# Designing a minibinder for the copper chaperone PCu(A)C

The target is the copper chaperone PCu(A)C from Halieaceae.

Target sequence: MQRWAARLGAGVLALAGQAAMAQGALELSDAWVRALPPGQPATAAYLVVHNTGSEPVTVEAASASGAGRVEMHDTLQEDGMSRMRQRHQVTVPAGDVLRFQPGGLHLMLLELEAMPPEGETVRLCLHSSEREHCIDAPVRRQAGVGHDHHGHH

Starting binder: MSEEEEEEEVELSEEELKLVKEWVEEAWETGDVEKFRKKMKKLKGKSDRDLVMAALIALGYLDNQ

A model of the two together, with the target as the first chain:
């Protein structure tokens, strides 16, 4: 009778707390949409894209609620000049992080129904292969991301 | 680099970035979007898309420094 009733195989308690993967390999975070002055027909959105997988992922398209079209653009700063170019696709190497951020790579939200006001959210989606990865992005006038020097303009 | 690139040239000098920033801020303060667009068209002189790109570049320059 003393086999051992303490069984519950405590070893089975391994928490599998990471299964909430962003469908396939891409995890999206830190998304936001820039609010420009009213009447502008377009704006930009930003986010962080983490490829948690072991293979490269190519983003081939994007969409945003309230926008008629979304393009991926890059900003280059050379010799004191800034210029933009469209990227029809963007590849995130395995295990890598790709940042869409002001002054760099961004989503260009075109043909807006209306400029979304601060405090609202826009649903952003990236399309890669047969998959779609979405995140709700708050609308802001500026990046304002937790560093000290951005307390004020 | 294996990605296809299509260049859309909205080149701004540092002086132009400062002007565009001021015009965006003016538009925020006054609500006079039409004046903003007229000023932007004179500096870049092209499509509404080019005007938005210029504003985004100017603000991104500010956000990063």
């Amino acid at each position: 009778m003393q086999r051992w009733a303490a069984r519950l195989g405590a070893g089975v308690l391994a928490l599998a707390g990471q299964a909430a993967m962003a469908q396939g390999a891409l995890e999206l975070s830190d998304a936001w949409v820039r609010a420009l002055p009213p009447g502008q027909p377009a704006t930009a959105a930003y986010l962080v894209v983490h490829n948690t997988g072991s293979e490269p992922v190519t983003v081939e398209a994007a969409s945003a609620s309230g926008a008629g079209r979304v393009e991926m653009h890059d900003t280059l700063q050379e010799d004191g000049m800034s210029r933009m170019r469209q990227r029809h696709q963007v590849t995130v190497p395995a295990g890598d992080v790709l940042r869409f951020q002001p002054g760099g790579l961004h989503l260009m939200l075109l043909e807006l129904e209306a400029m979304p006001p601060e405090g609202e959210t826009v649903r952003l989606c990236l399309h890669s292969s047969e998959r779609e990865h979405c995140i709700d992005a708050p609308v802001r006038r500026q990046a304002g991301v937790g560093h000290d020097h951005h307390g004020h303009h | 680099m294996s990605e296809e690139e299509e260049e859309e040239e909205v080149e701004l000098s540092e002086e132009e970035l400062k002007l565009v920033k001021e015009w965006v801020e003016e538009a925020w303060e006054t609500g006079d979007v039409e004046k903003f667009r007229k000023k932007m068209k004179k500096l870049k002189g092209k499509s509404d898309r080019d005007l938005v790109m210029a504003a985004l570049i100017a603000l991104g320059y500010l956000d990063n420094q």

Every structure and outcome here is a computational prediction, untested by experiment.

## The binder's N-terminal segment and helical face

Problem: In the binder's opening loop, Glu6 makes a backbone hydrogen bond with target Gln86 and Glu7 lies against target Arg85. Val24, in helix 1, touches target Pro37. What do E6T, E7Y and V24Y do?

Solution: The mutant is expected to be a weaker binder. Tyr24 hydrogen-bonds to the backbone of target Ala35 and Arg141, but Thr6 and Tyr7 only graze the target, and binder Ala27 leaves Pro37. The losses may outweigh the gains.

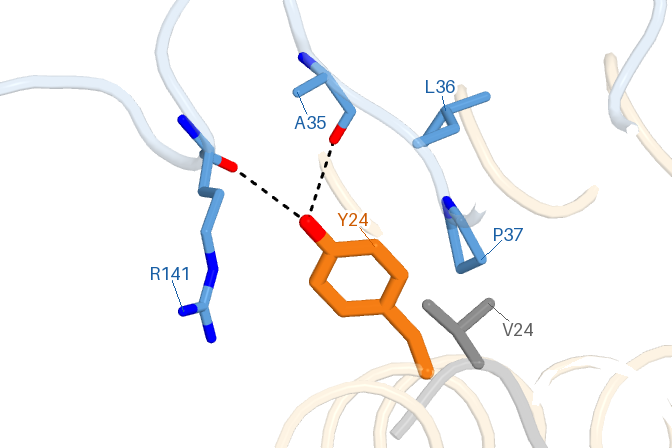
V24Y beside target Ala35, Leu36, Pro37 and Arg141, with the old side chain gray, the new one orange and the target blue. In every panel, a dashed line is a polar contact in that particular model; the description keeps to bonds found in a majority of the models.

Problem: In binder helix 3, Arg49 bonds with target Glu71 and His73, while Leu56 nestles against target Leu36, Thr43, Ala44 and Met108. What if R49L and L56D accompany V24A, at the Pro37 contact?

Solution: Binding is predicted to diminish, and the model cannot place the binder reliably. Burying a charge at position 56 is a plausible cause, though any of the swaps could contribute.

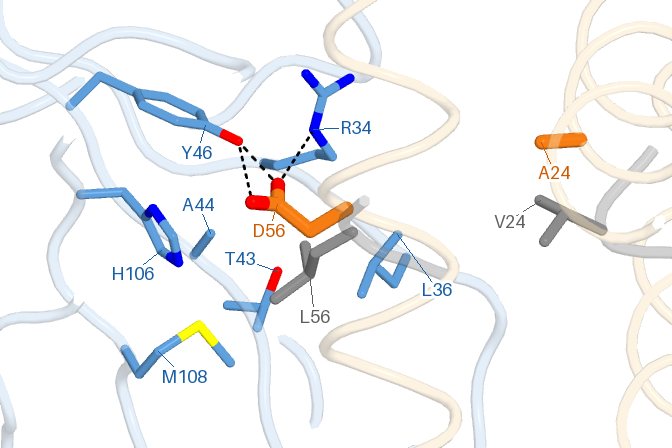
L56D and V24A, with target residues including Leu36, Ala44 and Met108.

Problem: Binder Val24 rests on target Pro37, and Val52 on target Pro41 and Ala42. How does V24A with V52I fare?

Solution: The modelled interface deteriorates, again with no dependable pose. Alanine may cover the proline poorly, or isoleucine may crowd its neighbours.

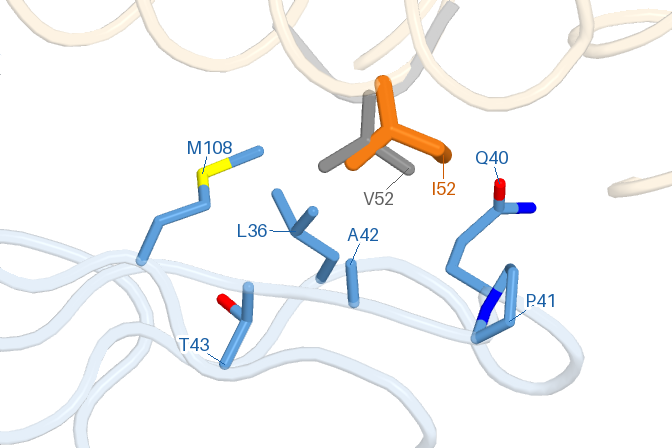
V52I near target Gln40, Pro41 and Ala42.

Problem: Binder Trp28 covers target Ala35, Leu36, Pro37 and Arg141; Leu59 leans on target Arg34; Met1 has no stable partner. What follows from M1Y, W28Y and L59W?

Solution: The combination is predicted to be deleterious. Yet Tyr28 keeps the same neighbours, now hydrogen-bonding to the Ala35 backbone, and Trp59 extends to Leu36 and Arg141. The contacts do not explain the result.

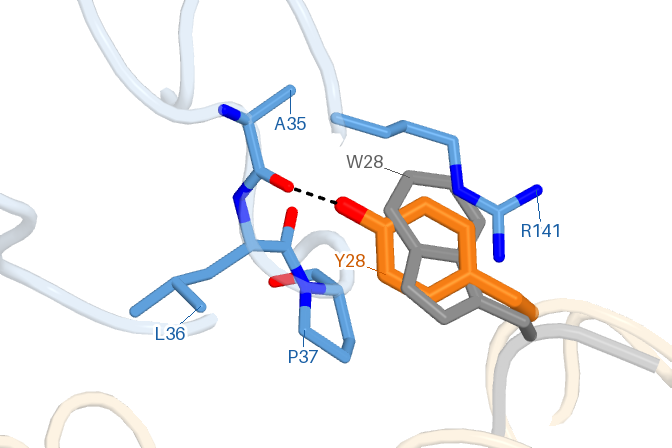
W28Y against target Ala35, Leu36, Pro37 and Arg141.

Problem: Binder Glu3 has no regular contact, Glu7 touches target Arg85, and Glu11, in the strand, forms a salt bridge with target Arg83. What about E3V, E7D and E11K?

Solution: These swaps are predicted to be neutral, so the reference stays. Asp7 only skims the target, and Lys11 gives up the bridge to lie on target Met81. The bridge may be dispensable, as exposed ion pairs often are.

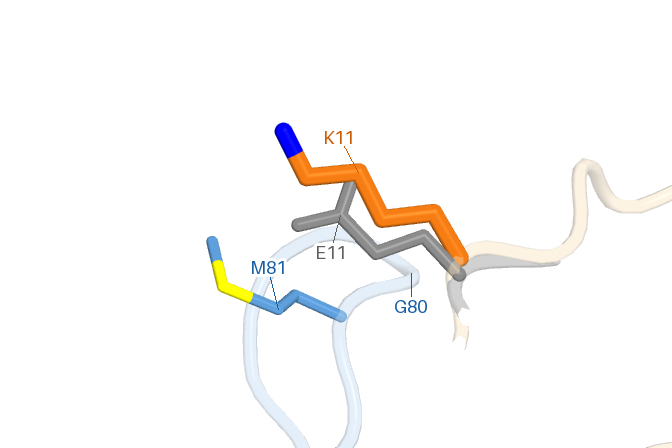
E11K by target Gly80 and Met81, with the old binder superimposed on the new pose.

Problem: Binder Glu5 pairs with target Arg85, Leu17 brushes target Ser82, and Leu56 fills the patch by target Met108. Where do E5D, L17F and L56K lead?

Solution: A weaker binder is expected, and its pose is uncertain. Lysine probably suits this largely nonpolar patch no better than aspartate, although neither is tested alone.

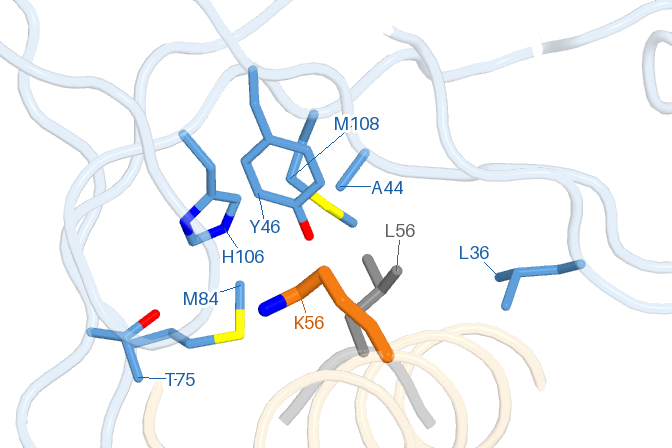
L56K among target residues including Leu36, Ala44, Tyr46 and Met108.

## The end of helix 3

Problem: Binder Asp63 forms a salt bridge with target Arg34. What does the single swap D63E do?

Solution: It is predicted to boost binding and becomes the reference. Glu63 keeps the bridge and also touches target Ala143, hydrogen-bonding to its backbone. The extra methylene apparently supplies the reach.

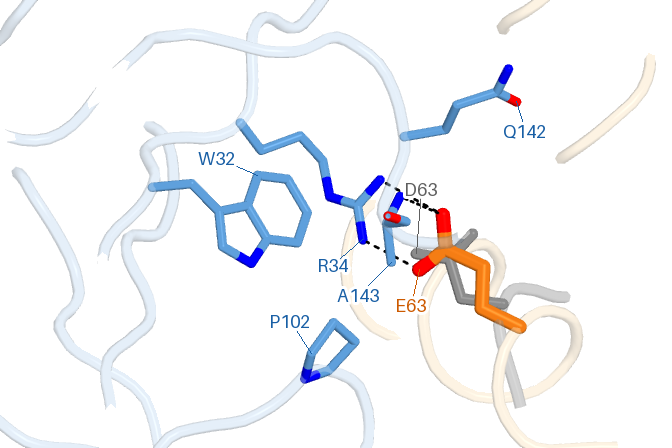
D63E with target Arg34, Gln142 and Ala143.

Problem: Binder Asp48 grazes target Pro41, Gly60 sits lightly by target Arg34, Pro102 and Gly103, and Asn64 hydrogen-bonds to the Pro102 backbone. How do D48S, G60A and N64Y compare?

Solution: The modelled interface deteriorates. Ala60 meets Pro102, but Ser48 has no steady partner and Tyr64 loses the hydrogen bond, which a small amide may be better shaped to make.

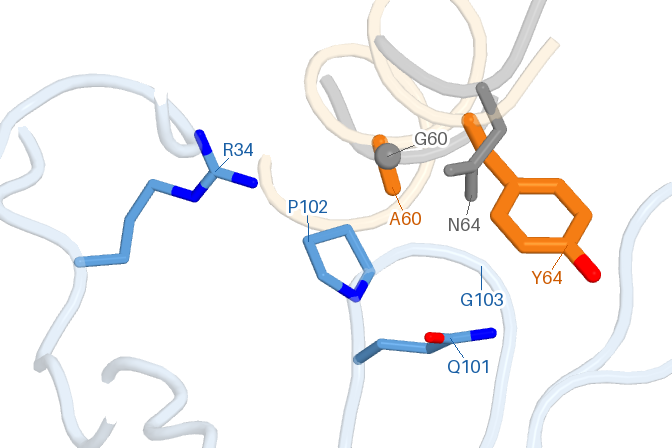
G60A and N64Y near target Arg34, Pro102 and Gly103.

Problem: In this reference, binder Glu3 touches target His88, Leu59 lies on target Arg34, and Tyr61 just reaches target Gln77. What comes of E3L, L59N and Y61E?

Solution: The mutant is expected to be a much weaker binder. Asn59 touches Arg34 and Leu36 and Glu61 hydrogen-bonds to Gln77, but Leu3 leaves His88 and binder Val24 slips off Pro37. Asparagine may be too polar for its site and, as a poor helix former, may unsettle helix 3.

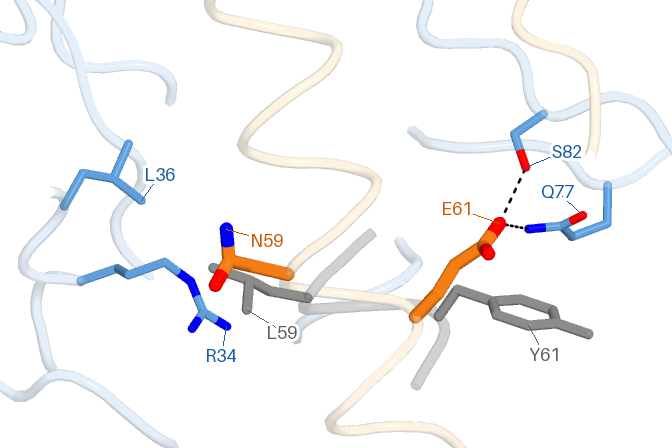
L59N and Y61E with target Arg34, Leu36 and Gln77.

Problem: Binder Glu8 bonds to the backbone of target Met84, Glu63 links target Arg34 and Ala143, and Asn64 holds target Pro102. What is the effect of E8I, E63D and N64E?

Solution: They are predicted to diminish binding. Ile8 moves onto target Arg83, Asp63 keeps its bridge but loses Ala143, and Glu64 finds no lasting partner. Unlike asparagine, a carboxylate cannot donate a hydrogen bond to a backbone carbonyl, which may add to the cost of shortening residue 63.

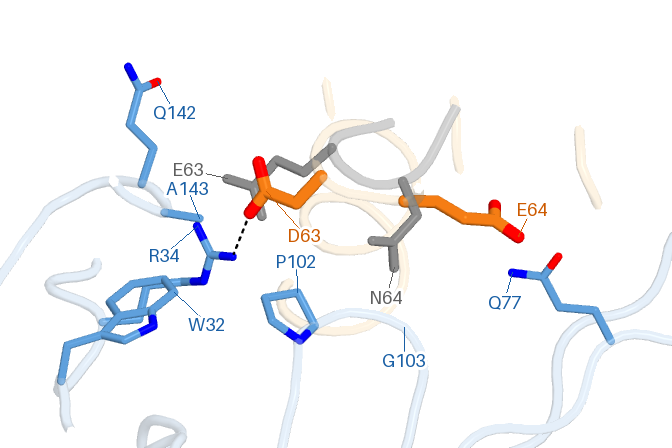
E63D and N64E near target Arg34, Pro102 and Ala143.

## The body of helix 3

Problem: Binder Leu56 sits against target Leu36, Thr43, Ala44 and Met108. What happens with L56H alone?

Solution: The swap is predicted to be strongly deleterious. His56 hydrogen-bonds to target Tyr46 and His106 but abandons Leu36, Thr43 and Met108. Polar bonds seem a poor substitute for leucine's hydrophobic fit.

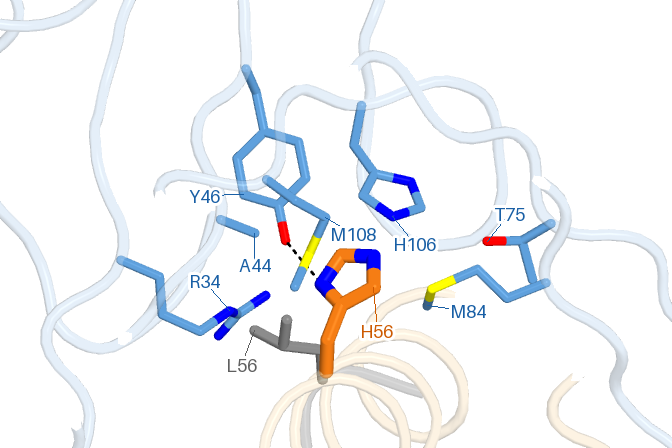
L56H among target Ala44, Tyr46, His106 and Met108.

Problem: Neither Asp50 nor Leu51 of the binder has a steady target contact. What do D50Q and L51I bring?

Solution: The modelled interface improves, and both swaps enter the reference. Gln50 stays clear of the target, Ile51 brushes target Gln40, and binder Leu56 now also touches target Arg34. These small changes explain little; glutamine's greater helix propensity may help indirectly.

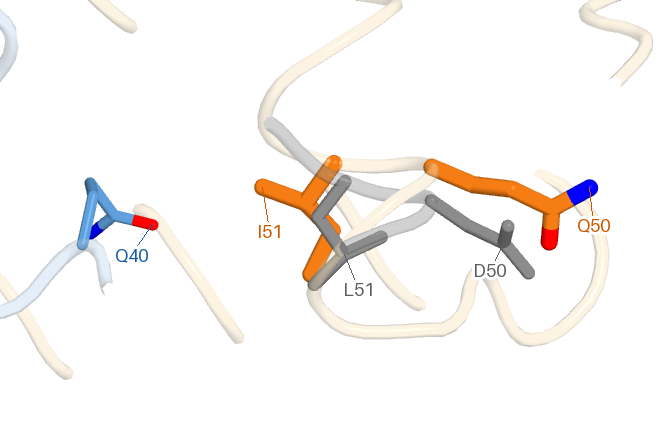
L51I and D50Q with target Gln40.

Problem: Binder Ile57 lies against target Ser82 and Met84. How does I57M perform?

Solution: This mutant is expected to be a weaker binder, even though Met57 adds target Arg83 to those neighbours. The contacts offer no clear reason.

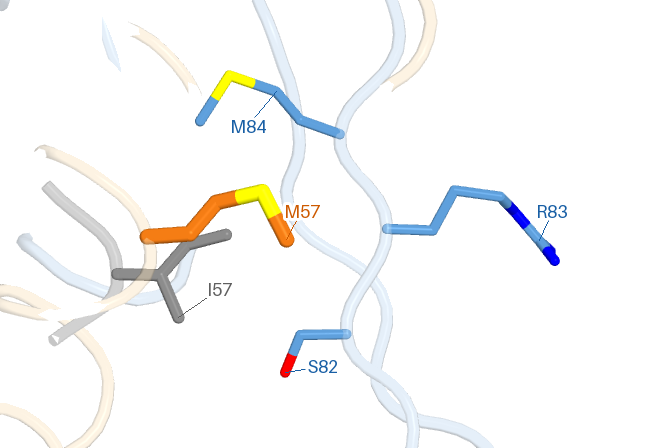
I57M beside target Ser82, Arg83 and Met84.

Problem: Binder Arg49 bonds with target Glu71 and His73 and touches Leu110, but lies near the positive target Arg69. Ile57 contacts target Ser82 and Met84, and Leu62 has no regular partner. What if R49I, I57M and L62S come together?

Solution: The set is predicted to be beneficial and becomes the reference. Ile49 lightly touches target Pro41, Ala42 and Leu110, Met57 again reaches Arg83, and Ser62 stays free. Since I57M alone is unfavorable, the gain presumably depends on its companions. Relieving repulsion from Arg69 is one possibility, though the earlier mutant containing R49L and L56D shows no such benefit.

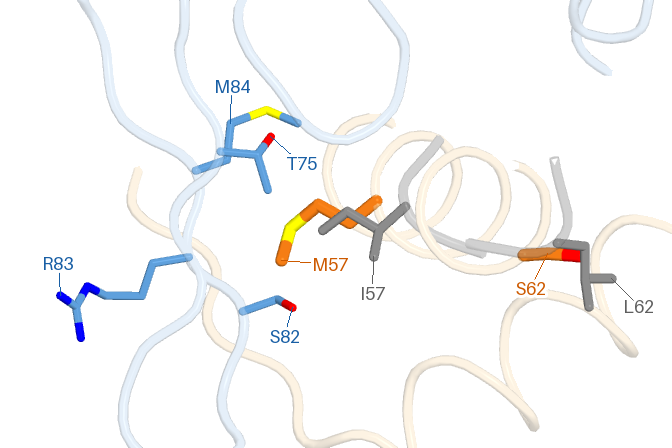
I57M and L62S with target Thr75, Ser82, Arg83 and Met84.

## Around target Arg34 and the Leu36 loop

Problem: Binder Leu59 and Glu63 both engage target Arg34, and Glu63 also holds target Ala143. What do L59H and E63R do?

Solution: Binding is predicted to diminish sharply. His59 hydrogen-bonds to Arg34, but Arg63 has no stable contact and binder Asn64 loses its bond to target Pro102. Repulsion between the arginines may dislodge the helix end.

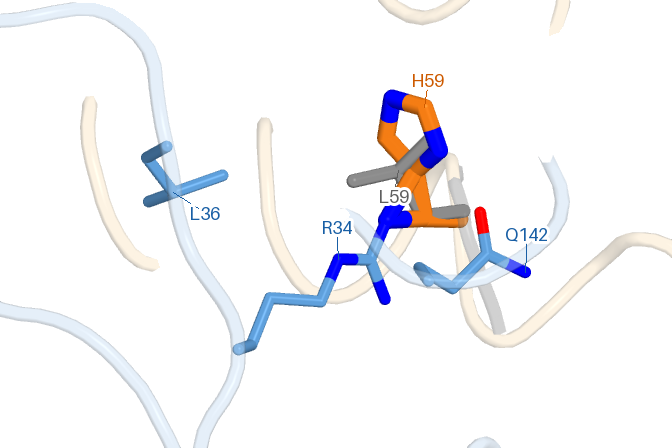
L59H near target Arg34, Leu36 and Gln142.

Problem: Binder Asp48 skims target Pro41, and Leu56 occupies the patch between target Leu36 and Met108. How do D48L and L56A fare?

Solution: The modelled interface deteriorates greatly. Leu48 settles on Pro41, but Ala56 scarcely reaches even target Ala44. The patch probably needs bulk as well as nonpolar character.

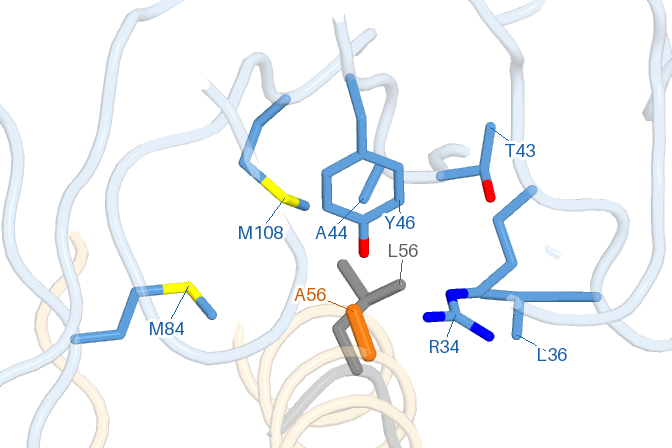
L56A with target Leu36, Thr43, Ala44 and Met108.

Problem: Binder Ser13 touches target Met81, and Trp28 spans target Ala35, Leu36, Pro37 and Arg141. What results from S13L and W28E?

Solution: The pair is predicted to be deleterious. Leu13 keeps Met81, while Glu28 retains only Pro37 and forms no salt bridge with Arg141. Losing the broad ring is the likely cost.

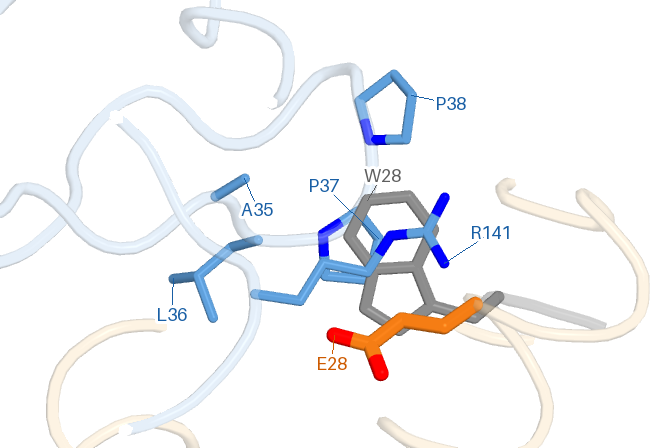
W28E by target Ala35, Leu36, Pro37 and Arg141.

## The whole interface

The best design carries R49I, D50Q, L51I, I57M, L62S and D63E. It has a confidently modelled interface and is expected to be a much stronger binder than the start.

Final binder: MSEEEEEEEVELSEEELKLVKEWVEEAWETGDVEKFRKKMKKLKGKSDIQIVMAALMALGYSENQ

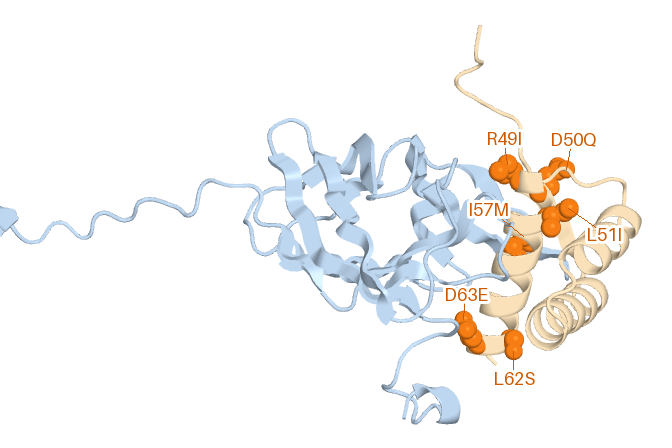
The final complex, with the target pale blue, the binder pale orange and side chains that differ from the start as orange spheres.

The predictions favor leucine at binder position 56, filling the patch of target Leu36, Thr43, Ala44 and Met108. At position 63 they favor glutamate, which pairs with target Arg34 and reaches Ala143. Single swaps support both choices.

With less certainty, because the swaps come in groups, they favor keeping binder Trp28 and Val24 over target Pro37, Leu59 on target Arg34, and Asn64 bonded to target Pro102. Binder Val10 and Leu12 make backbone bonds to target Met84 and Ser82, with Met53 and Met57 adding nonpolar cover on Met84. Methionine at 57 is favored only alongside Ile49 and Ser62.

The predictions argue against charged, polar or tiny side chains at 56, a positive charge at 63, and trading hydrophobic fit for extra hydrogen bonds.